Binding this site on a gammaproteobacterial transketolase meant satisfying two kinds of chemistry at once. Hydrophobic and aromatic side chains on a helix needed covering, while a neighbouring strand offered backbone hydrogen bonds, with charged arginines close by. The candidate was a 93-residue minibinder. All structures and binding outcomes here were computed, and none was measured.

Target sequence: MTPNMSTWRPCDQVESAIAWKYGVERQDGPTALILSRQNLAQQERTAEQLANVARGGYVLKDCAGQPELIFIATGSEVELAVAAWDKLTAEGVKARVVSMPSTDAFDKQDAAYRESVLPKAVTARVAVEAGIADYWFKYVGLNGAIVGMTTFGESAPAEQLFEEFGFTVDNVVAKAKALL

Starting binder: DLKLLIKLFSKLFKIILKELKNFKGKEKIVDYKLKEGKLKLDIEIKLYKDDSNKPYIYIIEKTKNGKKSFKARPFSYGPGNTYEEVFLIGYDN

Predicted complex (target, then binder):
């Protein structure tokens, strides 16, 4: 039986503080916080977005109307997704970025909220995550894409990992365009 | 209050990284009391090295309702690289 573990991989100091608060206030199980050593770009948020961080997944960047593409990212990979969003938006693509610091917290949200963040009608979905790729198929579906390292193996020098596994804005954009 | 929480957490995280970076012995125990406005955090930090000389840090927050603890260890995506720290928060006893 798996413990009642909540797992958080925050993308900046705001998400980190909220994840910390979540773990401290929680009484029914342990919480794992996976924090980056890197200086990560701090994301701007409305008051509504701030309130939604504790839900484990929320719309960080959006477009007018229904998006045609959704990026899903966690941790240090959120800034890559935001940069890809910037490029695609400038090219006229209707894109959304979902920041998902905690999949377990997101899964506990009601169906209406989960649908508002990840509408089933939008099947072009790209997960950007350095961790376990198979875990993200739940959120990207069979027709989406995953930019991650665990699909191809585990060990390499850091500079080789950046280049060989494609944690670059250009590769994230390319993967997204292939789905359109 | 979210701004105060962010400031308090930033202080805590800096202390954790400093203690891990400067840790030289087999074991160290140190107490910190952190404050930002009305927010207070009373912690005990335990550092130790296992038989493989790998460093670990436990942080125990003392509250009325029990203790919360978390452990940090280096992560690496390849040989000699560490990009993330894992902290576990939970109740002891």

At the start, the binder's first helix lay against the target helix carrying A17, W20 and K21. Its fifth strand paired with the target from T31 to R37. Each step was made on the best design so far, called the baseline.

## Step 1: L12F, E84A, Y91Q

The binder bearing L12F, E84A and Y91Q was predicted to stick to the target about as well as the baseline. On the first helix, F12 covered target W20 as leucine had. On the fifth strand, alanine gave up E84's salt bridge to target R9 and most of its packing on I34 and L35, while loop residue 91 lost a marginal contact. Elsewhere, binder Y77 gained a hydrogen bond to target E129, and binder K68 lost one to target V24. Gains and losses may have cancelled, and the baseline stood.

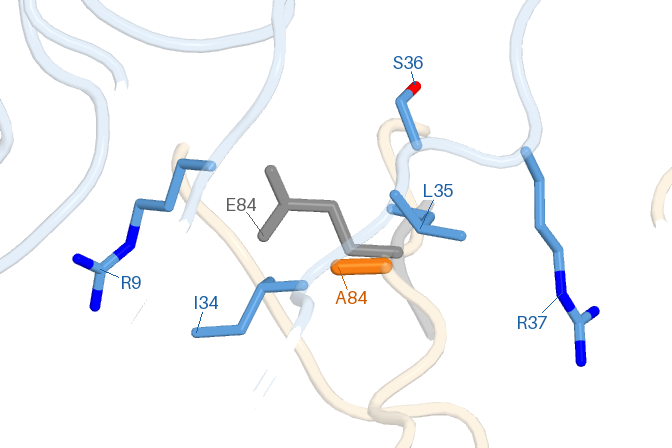
E84A beside target R9, I34, L35, S36 and R37, with the old side chain gray, the new one orange and target residues blue. Here and below, any dashes link polar atoms that lie close in one sampled model; a bond that most other predictions lack is treated as absent in the text.

## Step 2: L12F

With L12F alone, predicted affinity stayed about where it was. Both side chains packed on target W20, and binder I89 lost its contact with target L33. An aromatic ring apparently offered no advantage over leucine here, and the mutation was not kept.

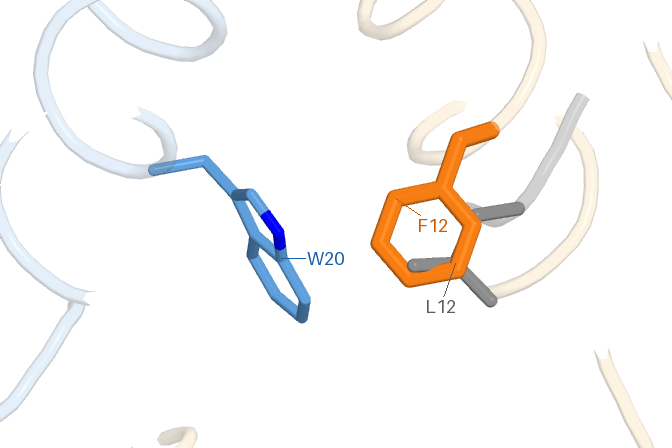
L12F beside target W20.

## Step 3: L12N, F13V, L88W

After L12N, F13V and L88W, the binder was expected to bind much as before. Helix residues L12 and F13 had covered target W20 and L35, and strand residue L88 had met target M5 and A32. The replacements were polar, smaller and bulkier, respectively, but the pose was too uncertain to explain the result. None was retained.

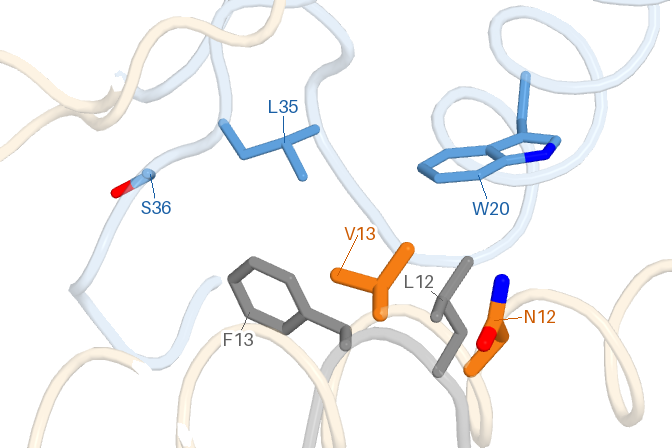
F13V and L12N near target W20, L35 and S36.

## Step 4: L2M, L88R

The binder bearing L2M and L88R was expected to hold the target about as well as the baseline. Near the start of the helix, L2 had rested on target I18 and L50. Methionine preserved its hydrophobic character, whereas arginine brought charge to a position that had faced target M5 and A32. No reliable pose showed how either settled, and the baseline was unchanged.

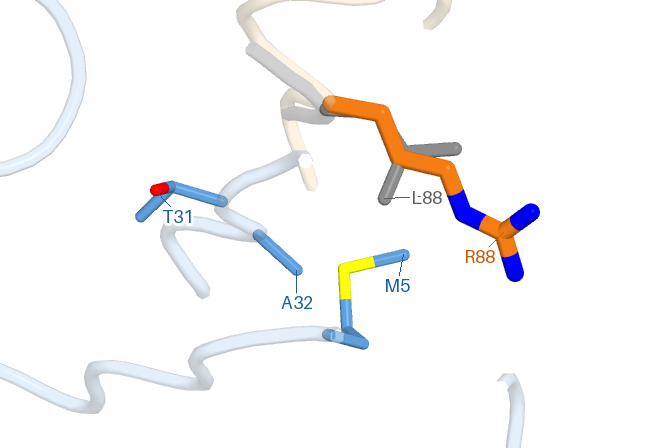
L88R near target M5, T31 and A32.

## Step 5: K68R, E85K

With K68R and E85K, computed affinity hardly moved. K68, on the fourth strand, had hydrogen-bonded to the backbone of target V24. E85 had paired with target L35 and formed a salt bridge to R37, which lysine could not reproduce. The new placement was unresolved, leaving the tolerance of this charge reversal unexplained. Neither mutation went forward.

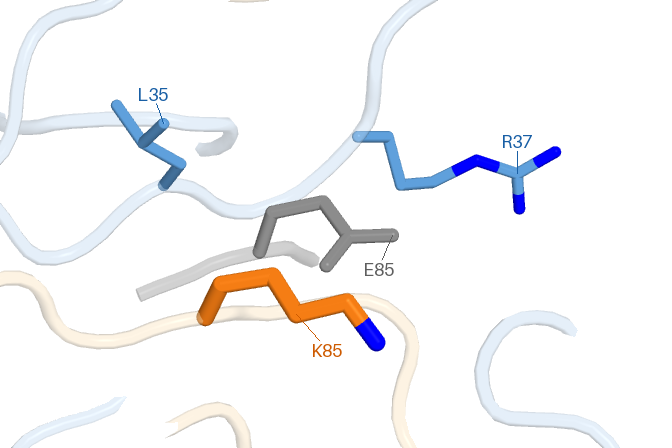
E85K near target L35 and R37.

## Step 6: Y77L, P79F, L88F

After Y77L, P79F and L88F, the binder was modelled as binding about as tightly as before. In a loop where proline had made no lasting contact, F79 reached target A130, M149 and L161. Residue 77, on the fourth strand, remained peripheral, and F88 kept leucine's partners, target M5 and A32. The added hydrophobic contact brought no net predicted gain, and the set was dropped.

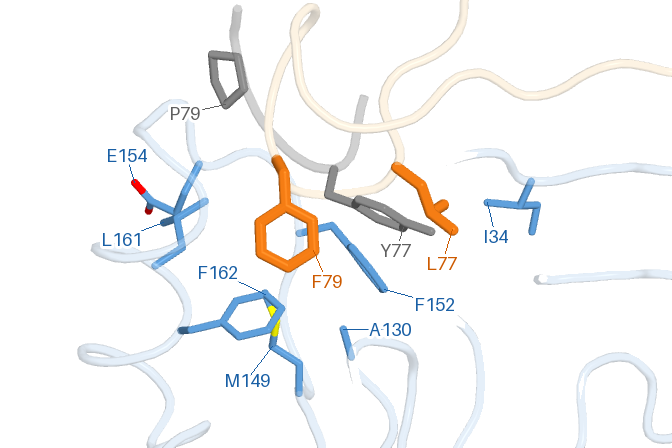
P79F and Y77L among target residues including I34, A130, M149 and L161, with the old binder laid onto the new pose.

## Step 7: G78N, F87L

The binder bearing G78N and F87L was predicted to bind about as well as the baseline. L87 preserved phenylalanine's backbone bond to target L33 and its packing on L35, suggesting that this arrangement did not need a ring. Loop residue 78 lost a faint contact with target L161, the pose shifted, and binder K68 lost its bond to target V24. The starting design remained the baseline.

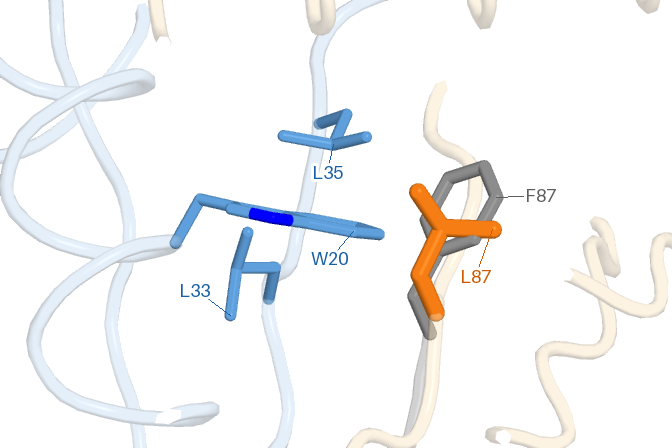
F87L beside target W20, L33 and L35.

## Step 8: L12F, E61Q, I89M

With L12F, E61Q and I89M, predicted affinity rose. On the third strand, E61 had only grazed target V24, whereas Q61 packed against target W20 and hydrogen-bonded to it. M89 kept isoleucine's contacts with target W20, G23 and V24 and its backbone bond to T31, but left L33. The pose shifted, and binder L5 joined F12 on W20.

Fuller enclosure of the tryptophan plausibly helped, with a neutral amide suiting its largely nonpolar surroundings. L12F alone had been neutral, but the other mutations were never isolated. All three entered the baseline.

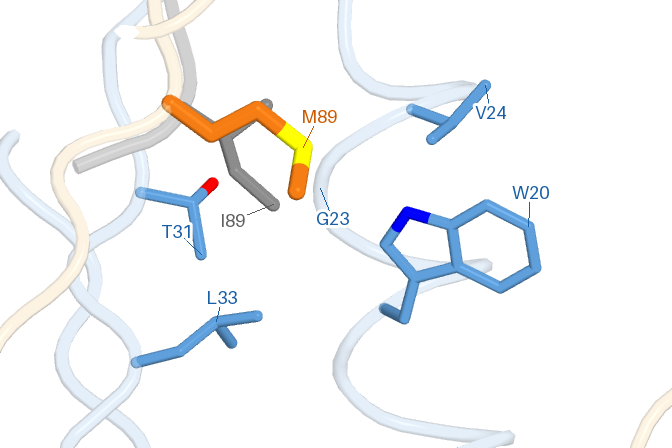
I89M beside target W20, G23, V24, T31 and L33.

## Step 9: L5R, L41A

After L5R and L41A, the binder was expected to bind far more loosely. Helix residue L5 had packed on target A17, W20 and K21, and L41, on the second strand, had also touched W20. Arginine put a positive charge near the target lysine, while alanine removed hydrophobic bulk. Either could have disrupted the cover over W20, though no dependable pose confirmed this. Both were discarded.

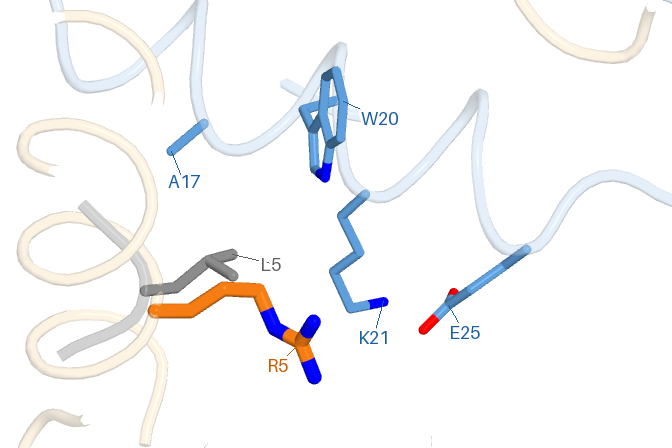
L5R near target A17, W20, K21 and E25.

## Step 10: F12I, E84A, E85D

The binder bearing F12I, E84A and E85D was predicted to stick less well than the baseline. F12 had covered target W20, E84 had touched target I34, and E85 had paired with target L35 and formed a salt bridge to R37. Aspartate kept the charge with a shorter reach, and the other replacements reduced packing surface. With the pose uncertain, the cause could not be assigned, and the baseline held.

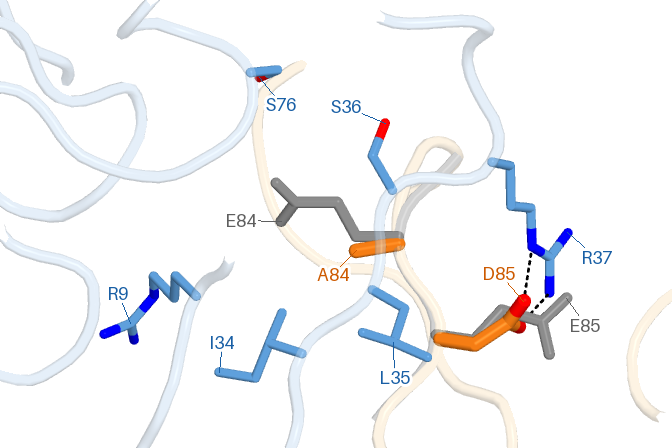
E85D and E84A near target residues including R9, I34, L35 and R37.

## Step 11: L8F, F9L, Y91H

With L8F, F9L and Y91H, expected affinity fell. On the helix, L8 had touched target W20, and F9 had spanned target S16, A17, W20 and L35. Y91 had only brushed target P30. Moving the ring from position 9 to position 8 may have spoiled the fit around W20, but the model gave no trustworthy placement. The mutations were set aside.

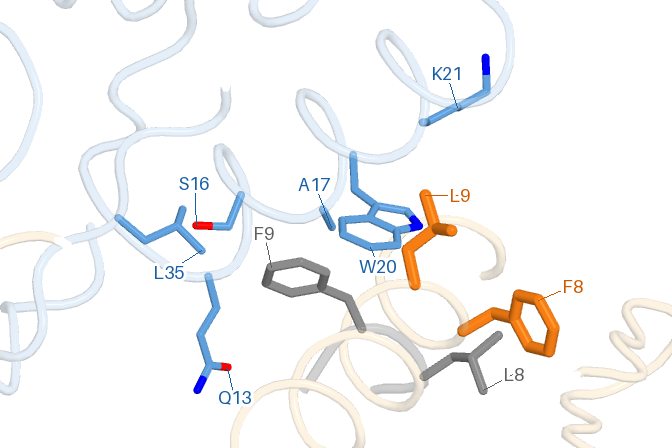
F9L and L8F near target residues including S16, A17, W20 and L35.

## Step 12: Y77T, F87M

After Y77T and F87M, the binder was predicted to bind more tightly. T77 came lightly against target R9, A130 and G131, where tyrosine had lacked a stable contact. F87 had bonded to the backbone of target L33 and packed on L35, whereas M87 packed on I34. Binder F13, F75 and E85 gained packing on target S36, I34 and L35, respectively, although Q61 lost its hydrogen bond to target W20.

Neighbouring strand side chains point to opposite faces, so the switch from L35 to I34 suggested that the pairing had slipped by one residue, perhaps into a better fit. Neither mutation was tested alone, and both joined the baseline.

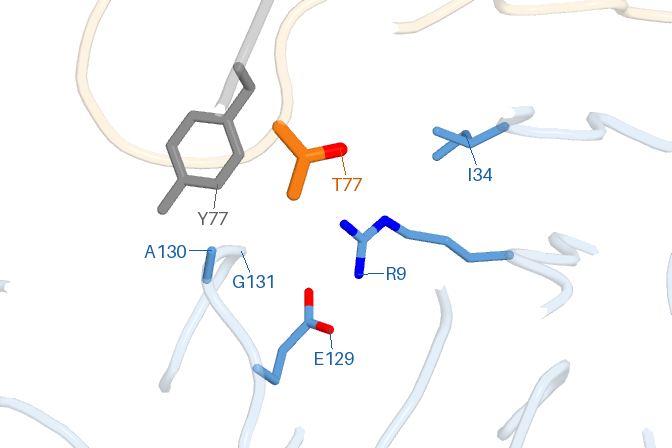
Y77T near target R9, I34, E129, A130 and G131, with the old binder laid onto the new pose.

## Step 13: L17W

The binder bearing L17W was predicted to hold the target less well than the baseline. Tryptophan packed on target R37, as this helix leucine had. However, binder E85 lost a salt bridge to target R9, and binder V86 and F70 lost contact with target R37 and V24, respectively. The bulky ring probably displaced its neighbours, and leucine stayed.

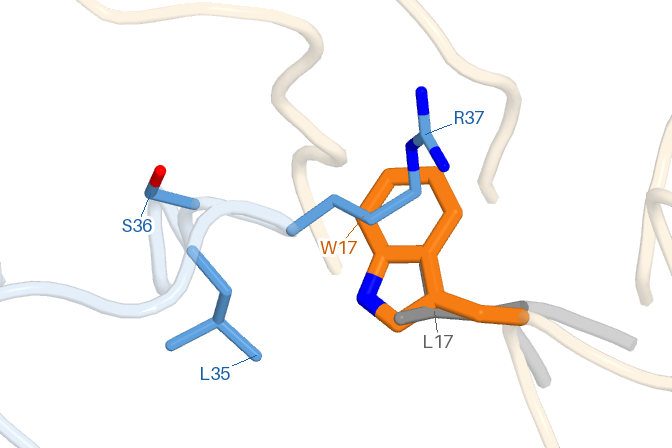
L17W beside target L35, S36 and R37.

## Step 14: G90T

With G90T, predicted affinity increased. At the end of the fifth strand, glycine had offered only a backbone bond to target T31. Threonine kept it, added a hydrogen bond to the T31 backbone and packed on target G23. Binder Q61 also regained its bond to target W20. Threonine favours strands and carries both a hydroxyl and a methyl group, which likely suited this partly polar edge. This became the baseline.

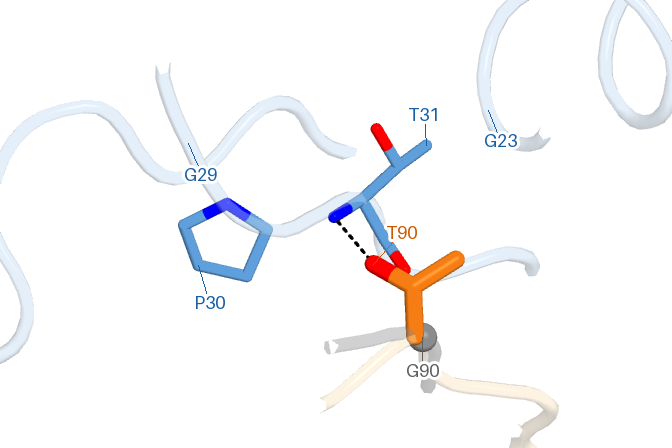
G90T beside target G23, G29, P30 and T31.

## Step 15: F13L, M87F

After F13L and M87F, the binder was expected to bind much more weakly. L13 kept target L35 but lost S36. M87 had lain loosely by target L33 and I34, whereas F87 bonded to the L33 backbone and packed on L33 and L35. The pose shifted, restoring the original bonds from binder E84 to target R9 and from binder E85 to target L35. Binder L17, F75 and P79 lost target R37, I34 and F165, respectively.

The strand appeared to return to its starting alignment at the expense of surrounding packing, although the two mutations could not be separated. Neither was kept.

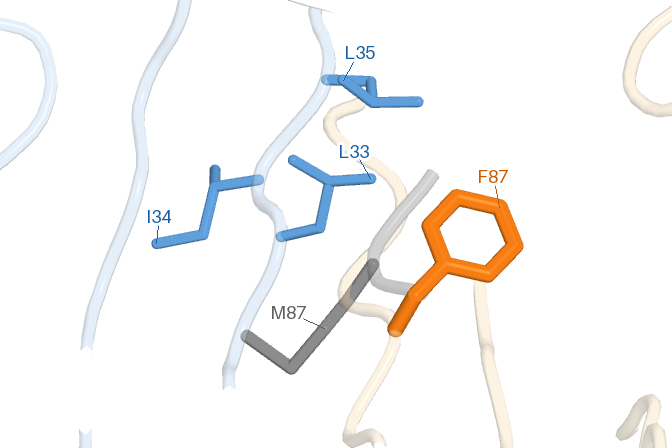
M87F beside target L33, I34 and L35.

## What the target wanted

The best design came from step 14 and carried L12F, E61Q, Y77T, F87M, I89M and G90T. It was predicted to bind far better than the start, with a confidently modelled interface.

Final binder: DLKLLIKLFSKFFKIILKELKNFKGKEKIVDYKLKEGKLKLDIEIKLYKDDSNKPYIYIIQKTKNGKKSFKARPFSTGPGNTYEEVMLMTYDN

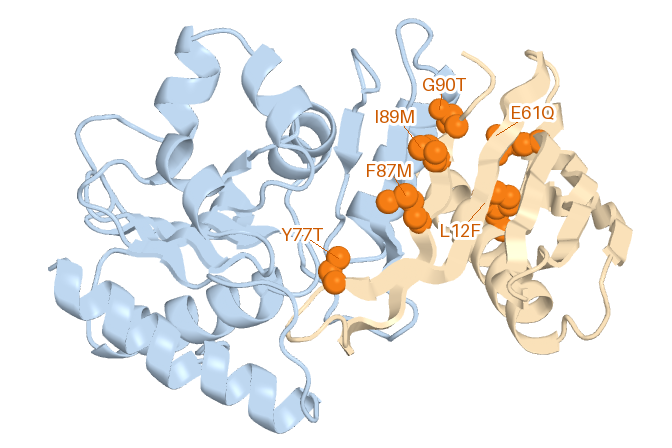
The final complex, with the target pale blue, the binder pale orange and side chains that differ from the start as orange spheres.

The predictions favoured enclosing target W20 with hydrophobic binder residues L5, L8, F9, F12, L41 and F70, together with the neutral amide of Q61. They also favoured a strand in which binder E84, V86, L88 and T90 paired with target R37, L35, L33 and T31. Here the best design had methionine at 87, an acid at 85 reaching target R9, and a small hydroxyl-bearing side chain at 90. Beyond the strand, binder P79 and Y83 covered the patch around target F162.

The predictions argued against tryptophan at binder position 17. Less certainly, because these mutations came in groups, they disfavoured charge at 5, smaller side chains at 9, 13, 41 or 85, and phenylalanine at 87 once the strand had realigned.